# Side-chain replacements in a minibinder against an ABM domain-containing protein

The target is an ABM domain-containing protein from Pseudomonadota.

Target sequence: MKIIVEAKVDLDPARRAEALAGAQGWIEGAQAQPGCLGYFWTADPHNPARVHVFEEWESAGALASHLAGPQYRGMLAHVSAFGLTHAVSRKFAVAQEGPVYNSGGVASAAFE

Starting binder sequence: SDEENDALVKYFVYRMFDFIDRVKAGEMSPEEIAEELDKLQKILERIAKTAGEEIARQLLNILKGNL

Computed backbone of the complex, before any changes:
Amino acid sequence: MKIIVEAKVDLDPARRAEALAGAQGWIEGAQAQPGCLGYFWTADPHNPARVHVFEEWESAGALASHLAGPQYRGMLAHVSAFGLTHAVSRKFAVAQEGPVYNSGGVASAAFE
Amino acid sequence: SDEENDALVKYFVYRMFDFIDRVKAGEMSPEEIAEELDKLQKILERIAKTAGEEIARQLLNILKGNL
């Protein structure tokens, strides 16, 4: 079962750009891990402290390996050192996934 | 300074995971575990004062959840 991770992280707004620039190695390392389908840390364009995190893992096992490994631990150490004031994360076990635009080219909330 | 606070947080994170790894590997006696926990908690108190209570709380939760 695929796992989606969503997180909101607030850093010192004066240091967020430095934090994200310095995170590139950890991001690339996570993206290279087995079962990583996506791994992104993105600055909020309107809240200068806020970073949005999106992760997609092929399985709970792939996520578990990441959480036990050096890329997760290195990223935690890294971002924690840039004035971290807020961090909340959630995970979703994906029961069903499909395109937003159906086979007829129409945006739809229905799964086929 | 920011550099000193940053270094303290990074030091804690790596020390915490080293401790967790050694506990899970069965490499520490109960007395050694208690001693290391006391030291880690004192570092977290410094982190709470210098880097913020939220990161200290998150790090504490990670530490407790692995023991």

All structures and outcomes described here come from computation, and none has been measured in an experiment.

## Val13→Phe + Glu54→Met

Does Val13→Phe + Glu54→Met make the binder less effective in the prediction? Yes, less effective. In the starting binder, Val13 on helix 1 rests against the target's Leu76 and Ala77, while Glu54 on helix 3 touches the target's Thr85. The new design cannot be placed reliably on the target. A phenyl ring may be too large for valine's spot, but either replacement could be responsible. The starting binder remains the parent sequence, on which the next design is built.

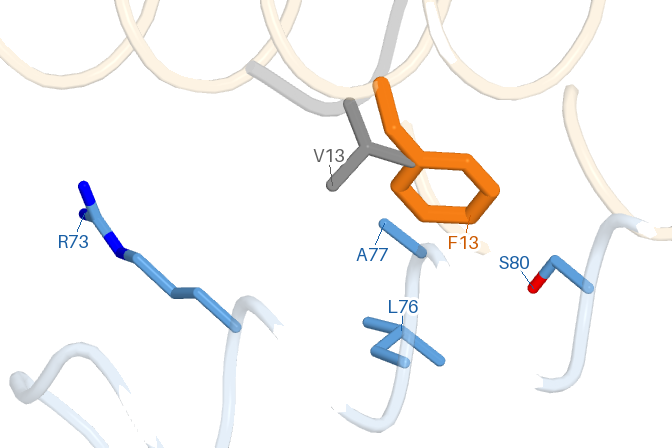
Val13→Phe near target Leu76, Ala77 and Ser80, with the old side chain in gray, the new one in orange and target residues in blue. The close-ups each come from a single predicted structure, whose polar contacts are dashed; a bond that most other predictions lack is treated as absent in the text.

## Asp6→Trp

What does Asp6→Trp do to predicted binding? It becomes much weaker. The binder's Asp6, on helix 1, forms a salt bridge with the target's Arg15 and touches its Ala81. Tryptophan yields no dependable model of the complex, so it is only an inference that its bulky, rigid rings fit poorly here. Asp6 stays.

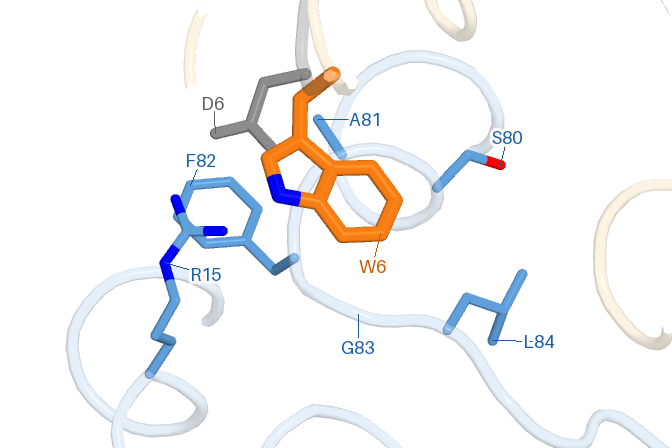
Asp6→Trp beside target Arg15, Ala81 and Phe82.

## Ile62→Trp

With Ile62→Trp, would the modelled complex be more or less stable? About equally stable. Ile62, on the binder's helix 3, only grazes the target's Tyr72 and Leu76. Tryptophan settles against target Leu76 and Leu84, but the binder's Gln58 loses its contact with target Ala87. Gain and loss may cancel, and the parent sequence is unchanged.

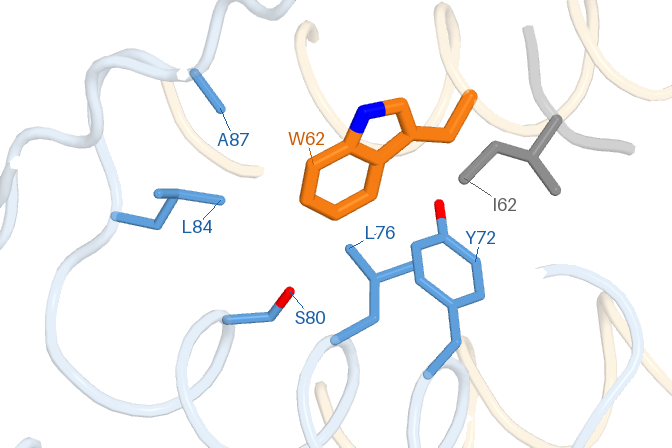
Ile62→Trp among target Tyr72, Leu76, Leu84 and Ala87.

## Asp2→Gln + Glu54→Lys

Is Asp2→Gln + Glu54→Lys expected to make the binder less effective? No, more effective. The binder's Asp2, on helix 1, has no consistent partner, whereas the longer, neutral glutamine lies against the target's Arg15. Lys54 touches target Thr85, just as glutamate does. The added contact or the reduced negative charge could help, but the two replacements cannot be separated. Both enter the parent sequence.

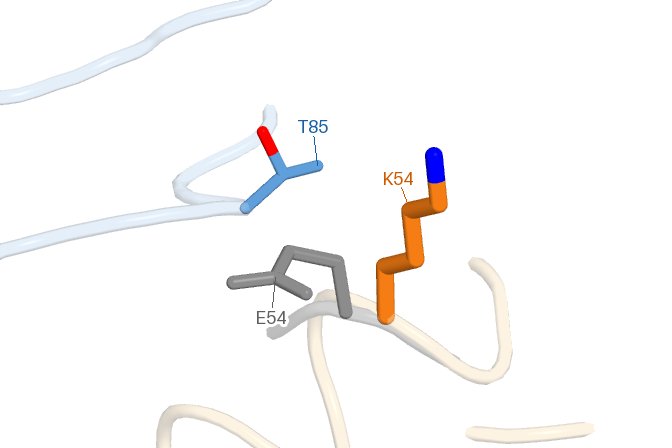
Glu54→Lys beside target Thr85, with the old binder laid onto the new pose.

## Gln58→Phe

What consequence does Gln58→Phe have for computed binding? It becomes stronger. In the parent sequence, Gln58 on helix 3 only brushes the target's Leu84 and Ala87. Phenylalanine sits against both and also reaches target Leu76. All three are nonpolar, so a hydrophobic ring probably suits them better than a polar amide. Phe58 is carried forward.

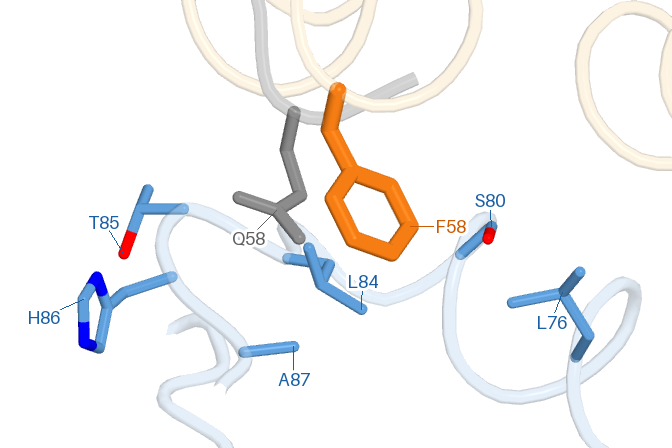
Gln58→Phe with target Leu76, Leu84 and Ala87.

## Phe17→Arg

Would Phe17→Arg make the predicted complex more or less stable? Far less stable. The binder's Phe17, on helix 1, leans on the target's Arg73 and Leu76. With arginine, no reliable binding arrangement emerges. A likely reason is that the replacement removes hydrophobic cover from the leucine and brings a positive charge toward another. Phe17 stays.

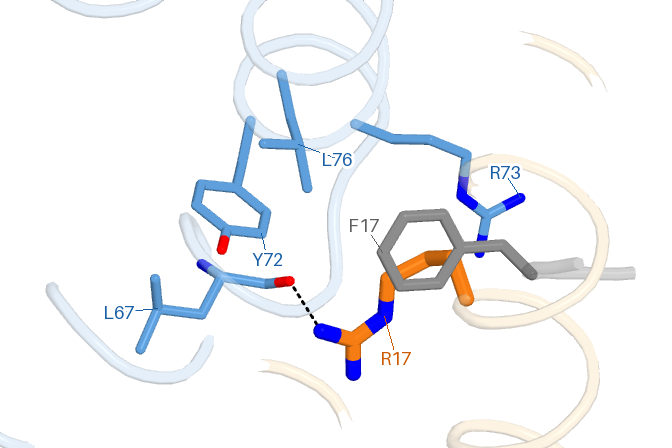
Phe17→Arg near target Tyr72, Arg73 and Leu76.

## Lys54→Tyr

Does Lys54→Tyr reduce the binder's predicted effectiveness? No, it increases it. The binder's Lys54 meets only the target's Thr85. Tyrosine lies along target Leu84, Thr85 and His86 and forms a hydrogen bond to the backbone of Ala87. It seems well matched to this strand and the adjoining loop, offering a flat ring for broad contact and a hydroxyl that can pair with backbone. Tyr54 joins the parent sequence.

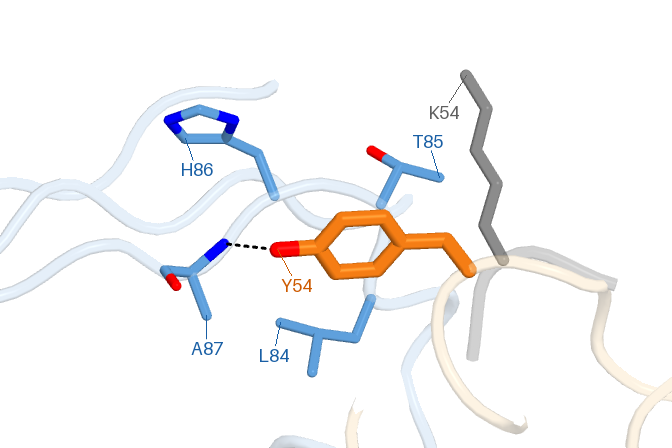
Lys54→Tyr alongside target Leu84, Thr85, His86 and Ala87.

## Tyr14→Leu + Tyr54→Thr

How does Tyr14→Leu + Tyr54→Thr affect modelled binding? It becomes much weaker. At binder position 14, on helix 1, leucine keeps tyrosine's contact with the target's Ala77. The short Thr54 retains only target Thr85, giving up Leu84, His86 and the hydrogen bond to Ala87. Those losses point toward position 54, although a cost at 14 cannot be excluded. Neither replacement is kept.

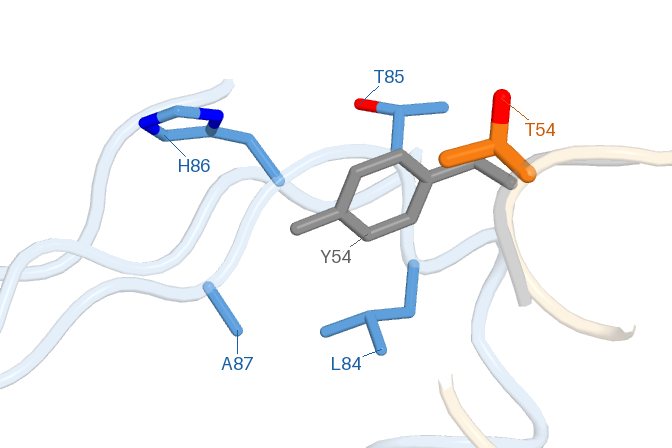
Tyr54→Thr beside the target stretch from Leu84 to Ala87.

## Tyr54→Lys + Ile62→Met

If Tyr54→Lys + Ile62→Met went into the binder, would the computed complex be more or less stable? Less stable. The binder's Met62 touches the target's Leu76, as isoleucine does, while Lys54 falls back to target Thr85 alone. The binder's Lys10 gains a contact with target Ala77, evidently too little to compensate. Reversing the earlier gain at position 54 is the likely cause, and the parent sequence stands.

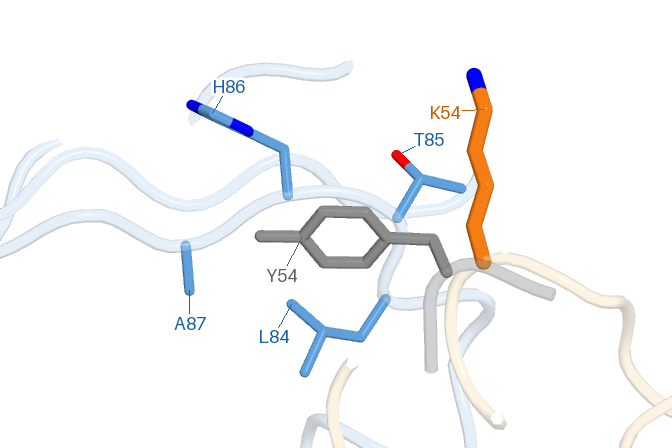
Tyr54→Lys with target Leu84, Thr85, His86 and Ala87.

## Asp6→Met

Is the binder predicted to be less effective with Asp6→Met? No, about equally effective. The salt bridge to the target's Arg15 disappears, but methionine still touches that arginine and target Ala81, and adds Phe82. Nonpolar contact from a flexible chain apparently makes up for the charge pair. This also suggests that tryptophan's trouble here goes beyond losing the salt bridge. The parent sequence keeps Asp6.

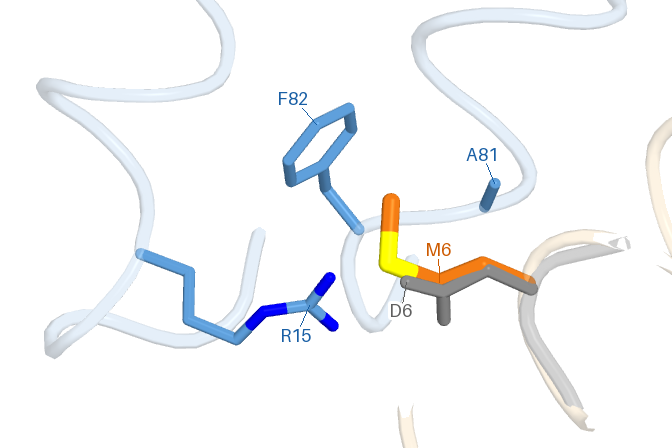
Asp6→Met near target Arg15, Ala81 and Phe82.

## Ile62→Met

What does Ile62→Met alone do to predicted binding? It leaves it essentially unchanged. Both hydrophobic side chains contact the target's Leu76, and isoleucine is retained. This result strengthens the case that losing the tyrosine explains the decline with Tyr54→Lys + Ile62→Met.

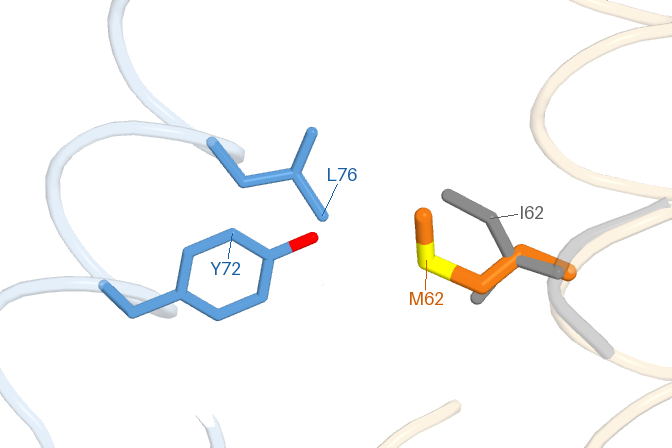
Ile62→Met beside target Tyr72 and Leu76.

## Asp6→Asn + Tyr54→Lys

Would Asp6→Asn + Tyr54→Lys leave the modelled complex more or less stable? Much less stable. The binder's Asn6 still touches the target's Ala81 but trades the salt bridge with Arg15 for a hydrogen bond. Lys54 again reaches only target Thr85. The drop exceeds that of Tyr54→Lys + Ile62→Met, so asparagine may add a cost, giving up the charge without gaining methionine's nonpolar contact. Both replacements are dropped.

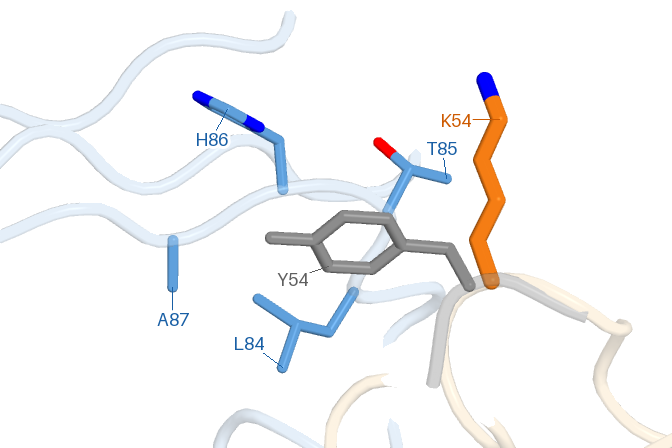
Tyr54→Lys next to target residues Leu84 through Ala87.

## Phe17→Lys

Does Phe17→Lys make the binder less effective in the calculation? Yes, far less effective. The parent's ring rests on the target's Arg73 and Leu76, whereas the lysine design has no trustworthy placement. As with arginine, a positive side chain seems a poor substitute for an aromatic one beside Arg73. Phe17 is retained.

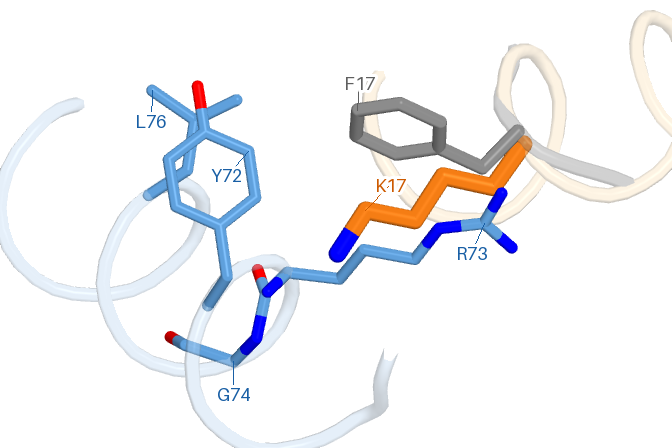
Phe17→Lys near target Arg73 and Leu76, with the variant laid onto the earlier design's pose.

## Phe58→Tyr

What consequence does Phe58→Tyr have for expected binding? Little or none. The binder's Tyr58 keeps the contacts with the target's Leu84 and Ala87 but loses Leu76. An aromatic ring against the first two may be what matters most. The added hydroxyl brings no evident benefit, and Phe58 stays.

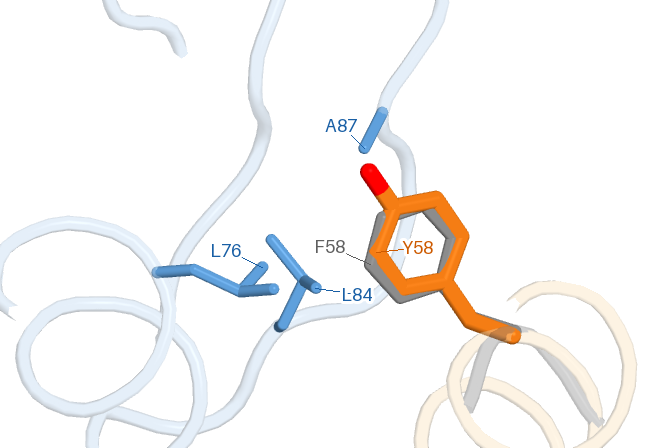
Phe58→Tyr among target Leu76, Leu84 and Ala87.

## Asp6→Tyr + Ile55→Trp

With Asp6→Tyr + Ile55→Trp, is the predicted complex more or less stable? Far less stable. The binder's Tyr6 touches the target's Ala81 and Phe82 but leaves Arg15. On helix 3, Trp55 keeps isoleucine's contacts with target Ser80 and Leu84 and adds a hydrogen bond to the Ser80 backbone. However, the binder's Val9 and Lys10 both lose touch with target Ala81. One or both large rings may prevent helix 1 from seating closely. Neither is kept.

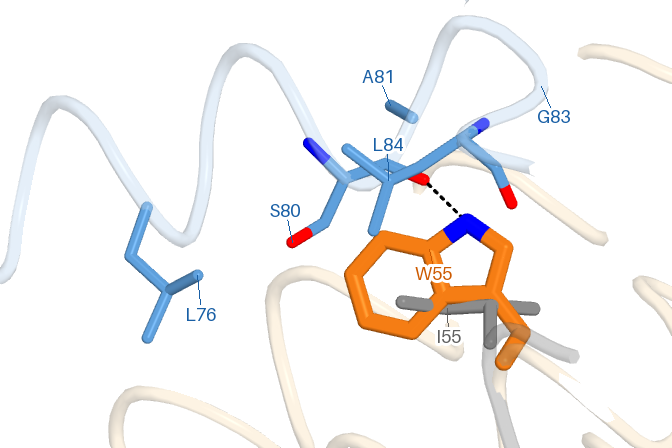
Ile55→Trp beside target Ser80, Ala81 and Leu84.

## Asp6→Met + Ile55→Leu

Is Asp6→Met + Ile55→Leu computed to make the binder less effective? No, more effective. The binder's Met6 gives up the salt bridge to the target's Arg15 and lies against Ala81 and Phe82. Leu55 meets target Ser80 and Leu84, as isoleucine does, and the binder's Tyr54 loses its contact with Leu84.

Since Asp6→Met alone is neutral, leucine probably contributes, by itself or together with methionine, though the contacts do not show how. Both replacements enter the parent sequence.

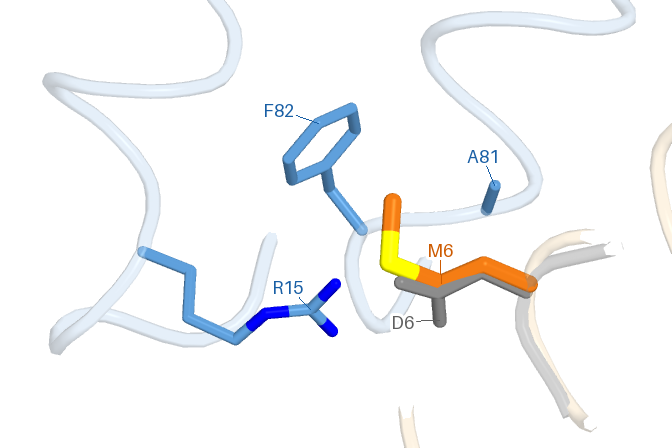
Asp6→Met with target Arg15, Ala81 and Phe82.

## Phe17→Trp

How does Phe17→Trp change predicted binding? Hardly at all. Tryptophan rests against the same target residues, Arg73 and Leu76. Set beside the arginine and lysine results, this suggests that aromatic, nonpolar character matters more here than exact ring size. The parent sequence keeps phenylalanine.

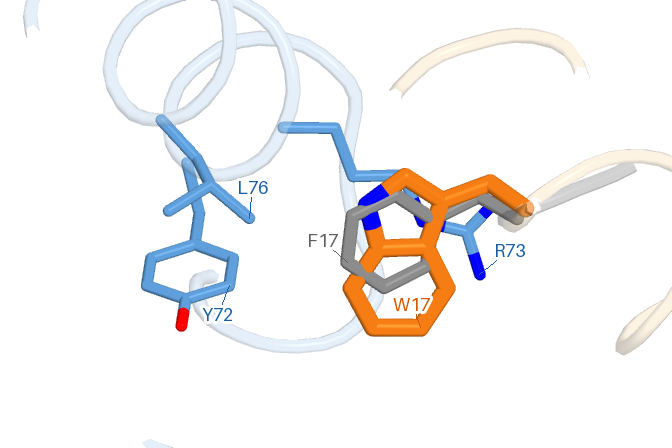
Phe17→Trp near target Tyr72, Arg73 and Leu76.

## Gln2→Arg + Tyr14→His

Would Gln2→Arg + Tyr14→His make the modelled complex more or less stable? Less stable. In the parent sequence, Gln2 touches the target's Arg15 and forms a hydrogen bond with it. Arg2 keeps the contact but loses the bond and puts two positive charges close together. The binder's His14 still meets target Ala77. Repulsion is a plausible cause, although the smaller ring at 14 may share the blame. Neither replacement is carried forward.

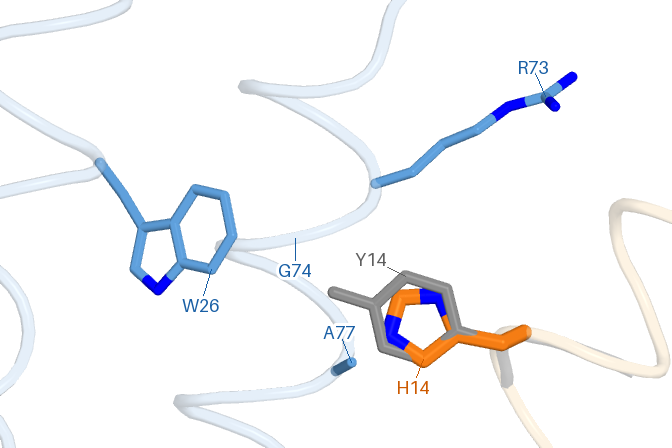
Tyr14→His near target Trp26, Arg73, Gly74 and Ala77.

## What this target wants from a binder

The best design of the series carries Asp2→Gln + Asp6→Met + Glu54→Tyr + Ile55→Leu + Gln58→Phe. Its predicted binding is far better than that of the starting binder, and its interface is modelled with confidence.

Final binder sequence: SQEENMALVKYFVYRMFDFIDRVKAGEMSPEEIAEELDKLQKILERIAKTAGEYLARFLLNILKGNL

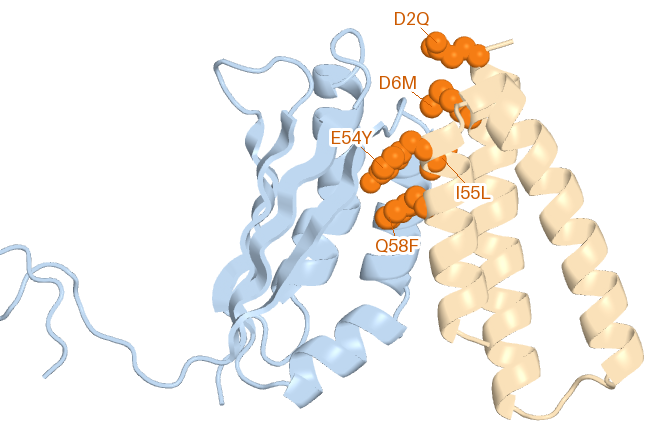
The final complex, with the target in pale blue, the binder in pale orange and side chains that differ from the start as orange spheres.

On the binder's helix 3, the predictions favor tyrosine at 54, lying along the target's Thr85 and His86 and bonding to the Ala87 backbone. They also favor an aromatic ring at 58 against target Leu84 and Ala87. Leucine suits binder position 55, at least alongside Met6, while position 62 accepts isoleucine, methionine or tryptophan near target Leu76.

On helix 1, they favor phenylalanine or tryptophan at 17, against the target's Arg73 and Leu76. Neutral glutamine at binder position 2 sits well beside target Arg15, and position 6 can use either aspartate for a salt bridge or methionine for nonpolar contact. The binder's Val9, Lys10, Val13 and Tyr14 cover the target helix from Leu76 to Ala81, and its Asp21 pairs with target Arg73, though none of these is tested alone.

The predictions argue against a positive charge at binder position 17, tryptophan at 6, and exchanging Tyr54 for lysine. Paired replacements also suggest caution with threonine at 54, arginine at 2, asparagine or tyrosine at 6, smaller residues at 14, and large rings at 13 or 55, where the two proteins already sit close together.